User: The target is a cupin domain-containing protein from Pseudomonadota, possibly just one domain: MTFETRLFDVGMDALRQSHLRNEQVFDLVPGQNKDIWQSFNAEGGVPFYPAPGSTLFRFFILSPPDEALTADDWEGIADQFFTQSGIEHCRVDTSRHPLMHATPTEDCVMLLSGHAQLILDKGEPVELRPFDVVRQRKTNHSWVNLGPGPAVFISLMHGVR

The starting binder is a nanobody: QVKLQESGGGLVQPGESLTLSCAVSVRDSIIIETGWYRQAPGKQREMVASIKIRGKTNYLDSVKGRFTVSRDNTKNTVKLQMNSLKPEDTAIYYCNARTFGGGTTRDYWGQGTQVTVSS

Predicted complex (target, then binder):
Amino acid sequence: MTFETRLFDVGMDALRQSHLRNEQVFDLVPGQNKDIWQSFNAEGGVPFYPAPGSTLFRFFILSPPDEALTADDWEGIADQFFTQSGIEHCRVDTSRHPLMHATPTEDCVMLLSGHAQLILDKGEPVELRPFDVVRQRKTNHSWVNLGPGPAVFISLMHGVR
Amino acid sequence: QVKLQESGGGLVQPGESLTLSCAVSVRDSIIIETGWYRQAPGKQREMVASIKIRGKTNYLDSVKGRFTVSRDNTKNTVKLQMNSLKPEDTAIYYCNARTFGGGTTRDYWGQGTQVTVSS
């Protein structure tokens, strides 16, 4: 299952008249982050999150979890997730979910479609409906798709100290 | 995504050994299980041996003690050591990888390699 998004790049000519510079089409696939725009690339960022002062505009899609996965499977998945993403330092407390993480960012994350939960260190999971927005800064969390279809998120991440 | 390429099949005599190898190329996914399936003429494809991400193995009962699955994480290869081969082991052997991404799992298959044990 795939979704599409289009990026219309608009600019000005020498006479300061606006015009369309370019149109890009991005295929959105579950399990793949699709970074639409980043304000600049600088030291201190990694592919998973932007450097301090930089802003990243990202789509991500989660499928409903496969219920056949065992606890052993999840431990292996978690180990590889943190290693492959280069974010082992973001693995602060996974007691409530194997993929919980905290990045040095301030985020606004919106659920565009589907049904999901936000898991935090305390309290009940926060149930999310389409167009709900989560604002967070450096908070330990995980996203869980409640099904039955894909959960589509858009995220604006700003790197912080 | 995931690409799988098998090698090592062939024709052997009963009691001989073969080693199958599968090169696994992965992008943007986590491999949670790799292994080998086989399909003999007129039969359903069946799991022969698998190895999970943390090393747990599973075997078809009829091959236990004769076949050994192993994985080299450095080279991203999975191997099937087949000892004491019997005519009933004759089949096309397929490499399989089960991946995790975006919250769910997906299976990938190689093209298959023929193993023939003469009767």

Where do they meet?

Model: The nanobody's three CDR loops face a helical stretch of the target, D72 to Q84, and neighboring loops around S63 and G31. Numbering runs sequentially along each chain. All structures and binding outcomes here are computed, not measured. Each variant is built on, and compared with, the best design so far, called the template.

User: Binder F100, in CDR3, rests against target L69, W74 and I77. What does F100->D do to the interaction?

Model: It is predicted to loosen it greatly, and no reliable pose emerges. Burying a charge in this hydrophobic patch is probably costly.

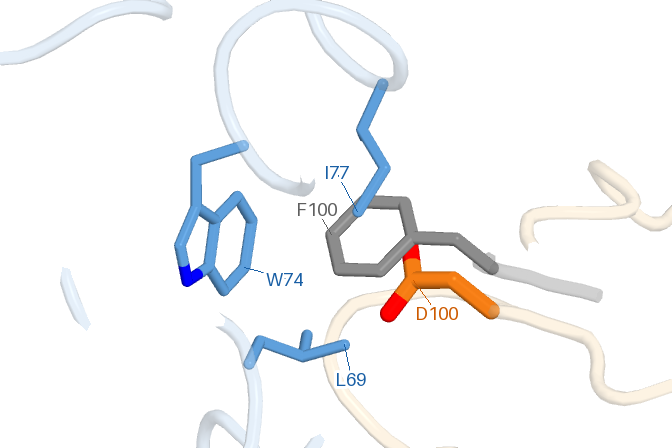
F100->D beside target L69, W74 and I77, with the old side chain gray, the new one orange and target residues blue. The close-ups each come from a single predicted structure, whose polar contacts are dashed; only those that persist from model to model count as bonds in the text.

User: Binder I30, in CDR1, contacts target I77, Q80 and F81, while K52, in CDR2, forms a salt bridge with target D73. Do I30->H and K52->R together improve, impair or maintain binding?

Model: They likely impair it, and the pose is uncertain. Polar histidine may suit that surface poorly, but the two effects cannot be separated.

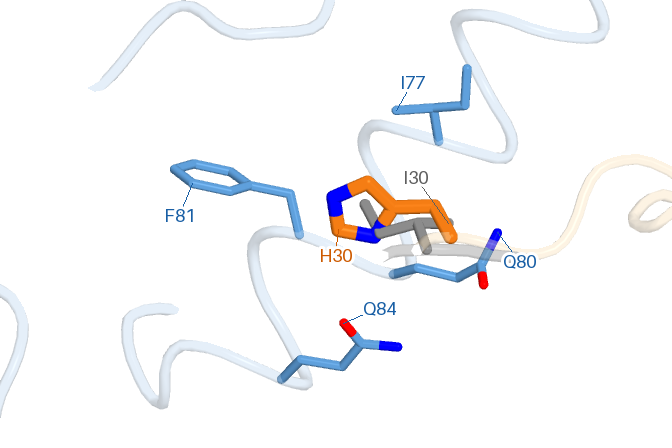
I30->H beside target I77, Q80 and F81.

User: True or false: I30->V alone, at those same contacts, weakens binding.

Model: True, predicted binding is weaker, again without a dependable pose. Valine, one carbon smaller, may not fill the space.

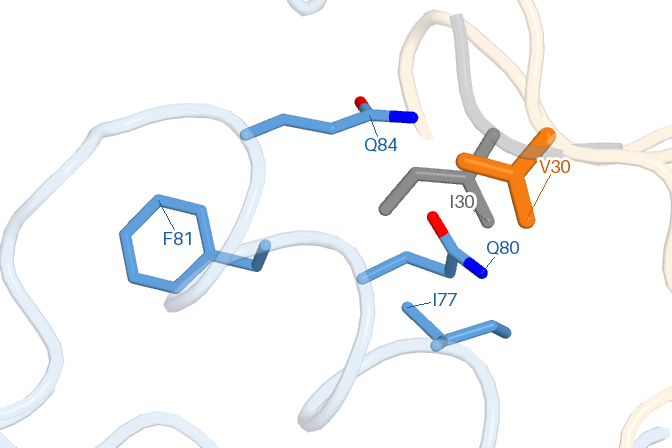
I30->V beside target I77, Q80 and F81.

User: Binder T104, in CDR3, lies against target S63. Does T104->G sacrifice binding strength?

Model: No, predicted strength improves greatly, making this the template. G104 only grazes target S63 and P64. Binder F100 gains target L99, though binder G103 loses its backbone hydrogen bond with target D66. Glycine's flexibility may let the loop settle better.

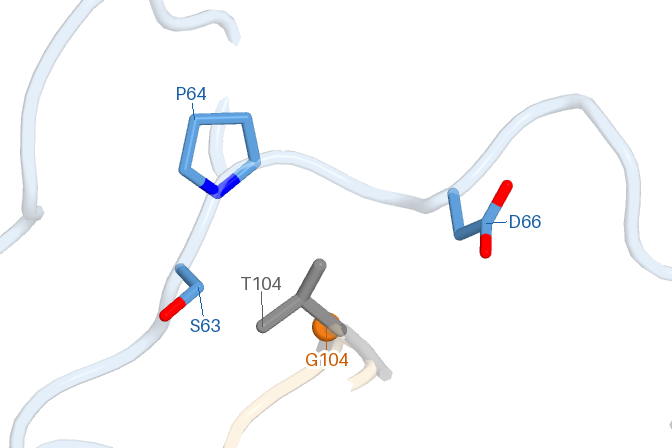
T104->G beside target S63, P64 and D66.

User: What does I30->R do where the isoleucine meets target I77, Q80 and F81?

Model: It loosens the modelled interaction sharply, leaving no trustworthy pose. A long, charged side chain presumably fits this largely nonpolar spot badly.

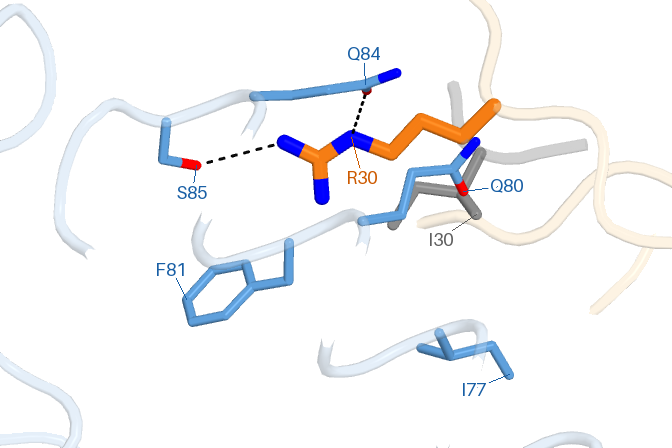
I30->R beside target I77, Q80, F81 and Q84.

User: Binder F100 now touches target L69, W74, I77 and L99. How would you estimate the effect of F100->W?

Model: It likely improves binding, and is carried forward. Tryptophan gives up L69 but keeps the other three, and its broader ring may cover the hydrophobic patch better.

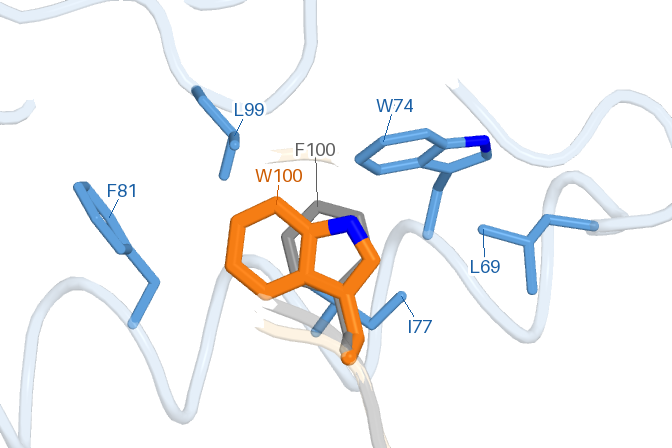
F100->W beside target L69, W74, I77 and L99.

User: Binder I32, in CDR1, contacts target I77, and G101, in CDR3, skims target G31. True or false: I32->V with G101->T weakens binding.

Model: False, predicted binding is stronger, and both join the template. V32 touches target D73 and I77. T101 meets target P30 and hydrogen-bonds to target G31 through its backbone and to S63 through backbone and side chain. Binder G102 loses its bond to S63, but G103 regains D66, and binder D28 bonds to target Q32. The added hydrogen bonds plausibly help, though neither mutation is tested alone.

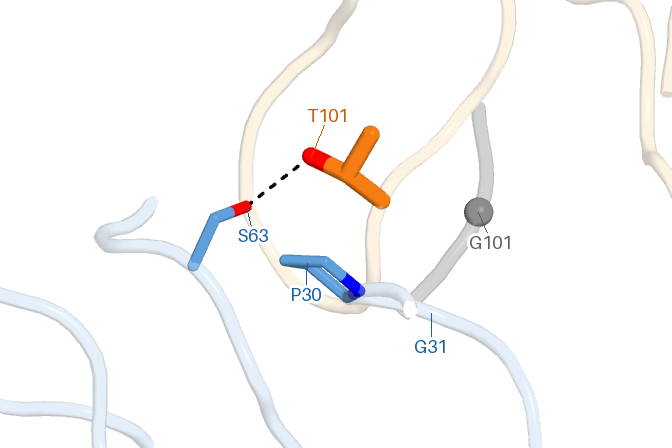
G101->T beside target P30, G31 and S63.

User: Binder D28, in CDR1, makes that bond to target Q32 with its backbone. Does D28->N sacrifice strength?

Model: No, predicted strength is preserved, and the template stays. The bond survives, so the charge seems dispensable.

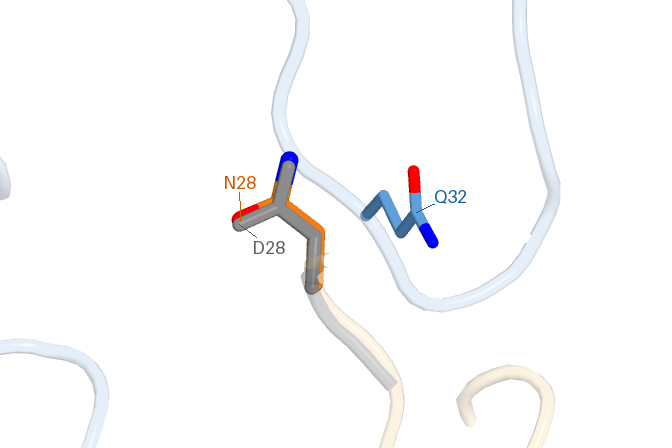
D28->N beside target Q32.

User: What does D28->P do at that same backbone contact?

Model: The predicted interaction loosens. The hydrogen bond disappears, and proline only brushes target Q32 and Q84. Its rigid ring and missing backbone NH could explain this.

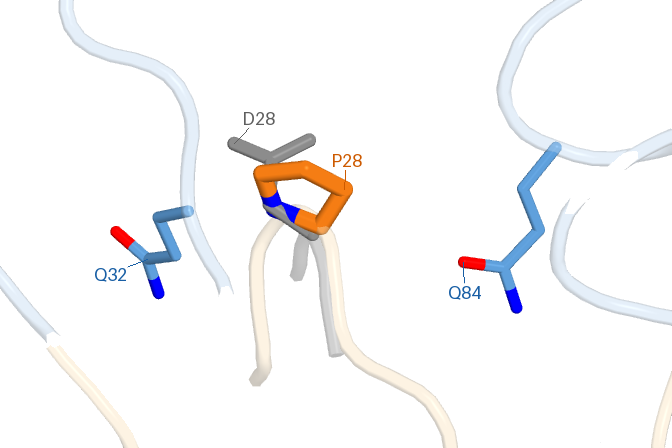
D28->P beside target Q32 and Q84.

User: Binder R54, in CDR2, lies along target D72, E75 and G76, with salt bridges to D72 and D79. Does R54->F improve, impair or maintain binding?

Model: It likely maintains binding, leaving the template unchanged. The salt bridges go, but the ring still covers E75 and G76, and binder I31 gains a backbone hydrogen bond to target Q80. These contacts may compensate.

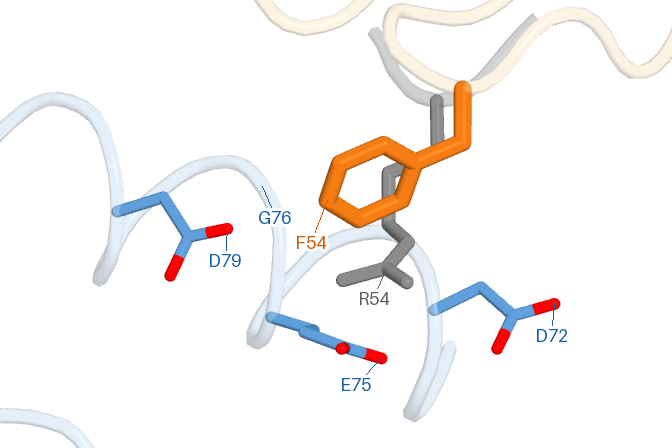
R54->F beside target D72, E75, G76 and D79.

User: True or false: K52->T, at the binder's salt bridge with target D73, weakens binding.

Model: False; predicted binding barely shifts, and the template keeps K52. Threonine hardly reaches D73, suggesting that the bridge adds little.

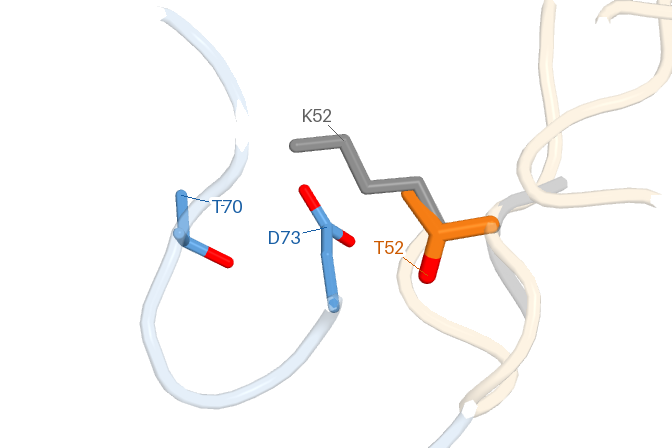
K52->T beside target T70 and D73.

User: In the template's CDR3, G103 makes a backbone hydrogen bond with target D66, and G104 does so with target S63 and P64. Does G103->V with G104->L sacrifice strength?

Model: Yes, predicted strength falls steeply. V103 sits against target P30, G31 and L62 instead, L104 finds no lasting contact, and binder T101 loses P30 and G31. The added bulk probably reshapes the loop.

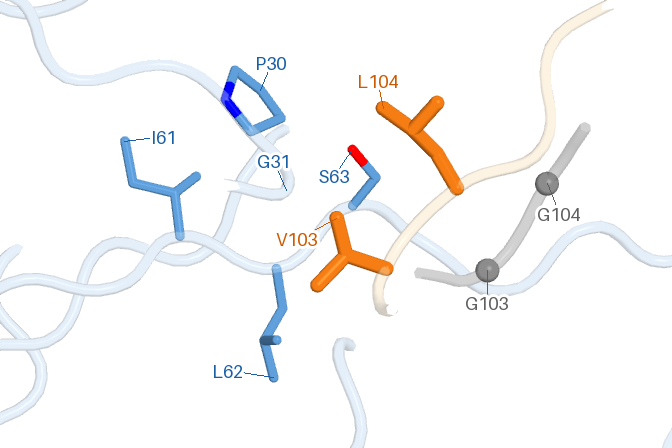
G103->V and G104->L beside target P30, G31, L62 and S63, with the old binder overlaid on the new pose.

User: In CDR1, binder S29's backbone bonds to target Q84, and I30 contacts target I77, Q80 and F81. What do S29->V and I30->T do together?

Model: They greatly loosen the predicted interaction. V29 has no stable contact, T30 keeps only Q80, and binder I53 loses target I77 and Q80. Lost hydrophobic contact would fit the other variants at position 30, but either mutation could contribute.

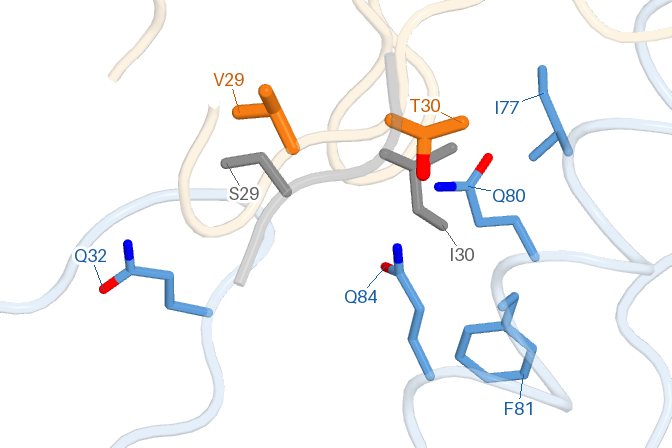
S29->V and I30->T beside target I77, Q80, F81 and Q84.

User: Binder V32 touches target D73 and I77. Does V32->R improve, impair or maintain binding?

Model: It likely impairs binding severely. Arginine forms a salt bridge with target D66 and touches L69 and I77, yet binder I53 loses I77. Crowding a charge into this hydrophobic area may cost more than the bridge returns.

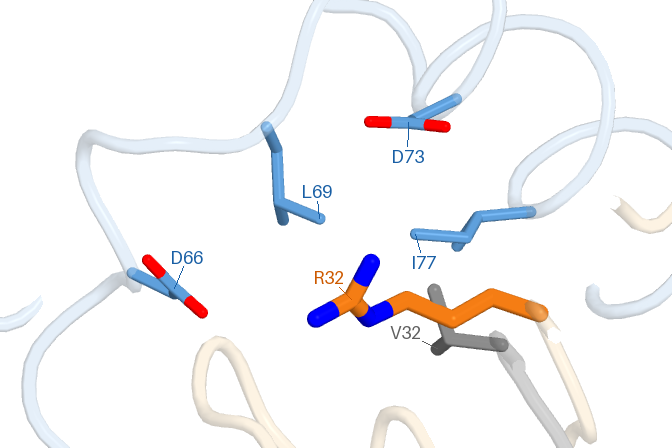
V32->R beside target D66, L69, D73 and I77.

User: True or false: G103->Q with G104->S, where the binder's backbone bonds to target S63, P64 and D66, weakens binding.

Model: True, predicted binding is far weaker. Q103 reaches target L62 and bonds to the backbone of target W143, while S104 rests on S63. The glycines' hydrogen bonds vanish, and binder T101 again loses target P30 and G31. Polar side chains also appear to distort this loop.

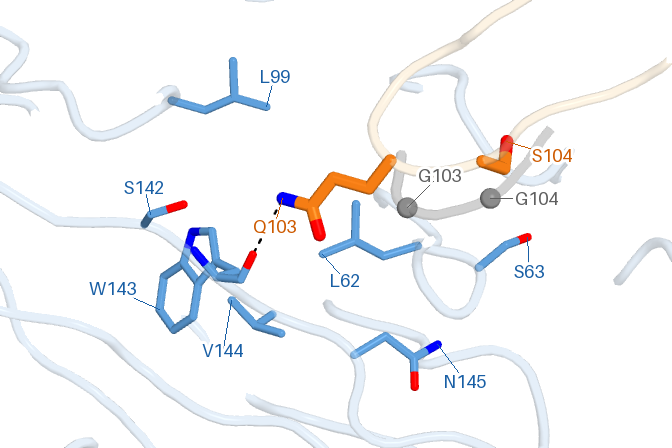
G103->Q and G104->S beside target L62, S63 and W143.

User: In CDR1, binder R27 and I31 just graze target Q32 and Q80, respectively. Does R27->K with I31->V sacrifice strength?

Model: No, predicted strength is about the same, and the template stands. Both contacts stay faint, as might be expected for conservative mutations at the rim.

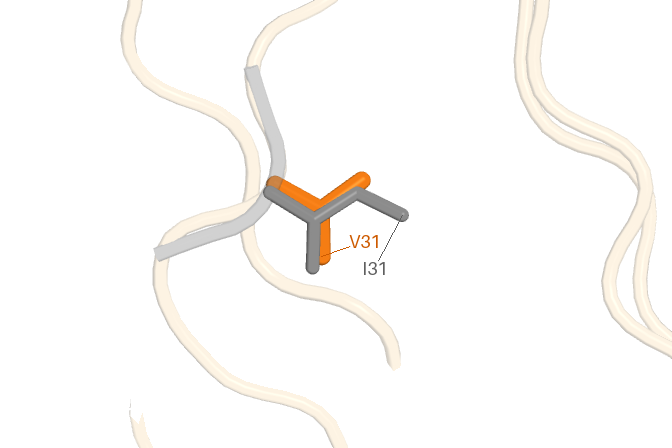
I31->V, with no target residue near enough to draw.

User: What does R54->E do, where the binder's arginine pairs with target D72 and D79?

Model: It is predicted to loosen the interaction greatly. Glutamate puts negative charge near target D72 and D73. Since neutral phenylalanine is tolerated, repulsion is a likelier cause than the missing salt bridges.

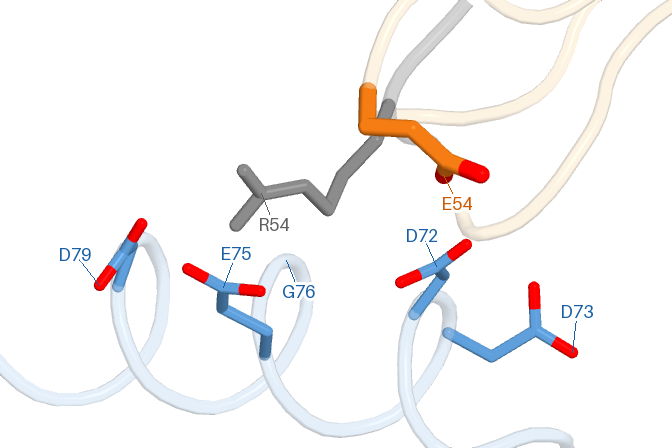
R54->E beside target D72, D73, E75 and D79.

User: Binder G103 has that backbone bond with target D66. Does G103->S alone improve, impair or maintain binding?

Model: It likely impairs binding. Serine touches target L62 and hydrogen-bonds to S63, but the D66 bond goes, and binder T101 loses target P30 and G31. Even a small side chain seems to shift the loop.

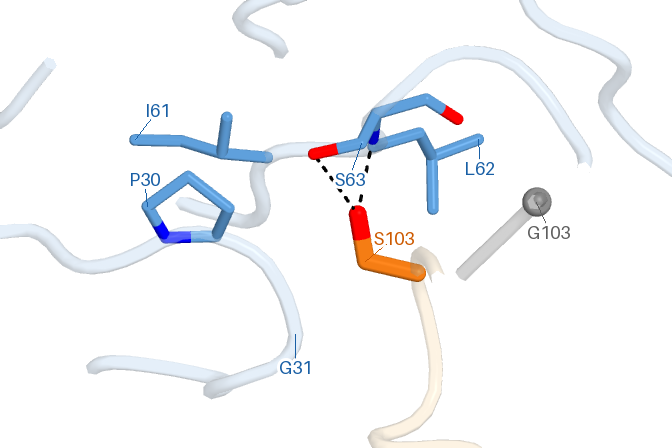
G103->S beside target P30, G31, L62 and S63, with the old binder overlaid on the new pose.

User: Which design is best overall?

Model: The template carrying I32->V, F100->W, G101->T and T104->G, which has a confidently modelled interface and far better predicted binding than the start: QVKLQESGGGLVQPGESLTLSCAVSVRDSIIVETGWYRQAPGKQREMVASIKIRGKTNYLDSVKGRFTVSRDNTKNTVKLQMNSLKPEDTAIYYCNARTWTGGGTRDYWGQGTQVTVSS

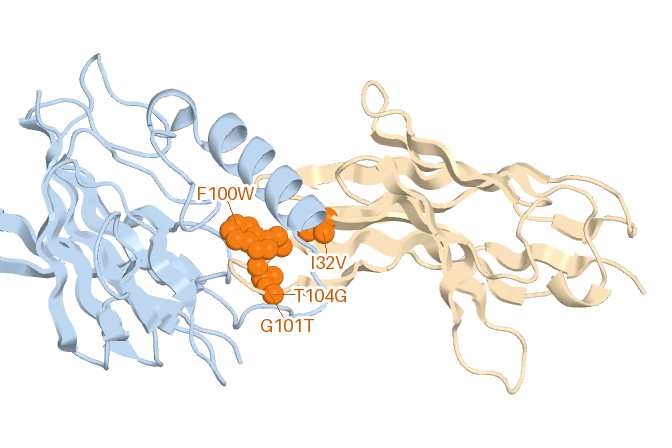
The final complex, with the target pale blue, the binder pale orange and side chains that differ from the start as orange spheres.

User: What does this target want from a binder?

Model: The predictions favor hydrophobic side chains around target I77: isoleucine at binder position 30, a compact nonpolar residue at 32, and a large aromatic, preferably tryptophan, at 100, reaching target W74 and L99. Charged residues fare badly at all three.

In CDR3, they favor glycines at 103 and 104, whose backbones bond to target S63, P64 and D66. T101 adds hydrogen bonds, though its benefit is seen only together with V32.

Facing the target's acidic helix, binder position 54 accepts arginine or phenylalanine, and the salt bridge from 52 appears optional. The predictions argue against negative charge at 54, proline at 28, and side chains that gain contacts while displacing the CDR3 backbone.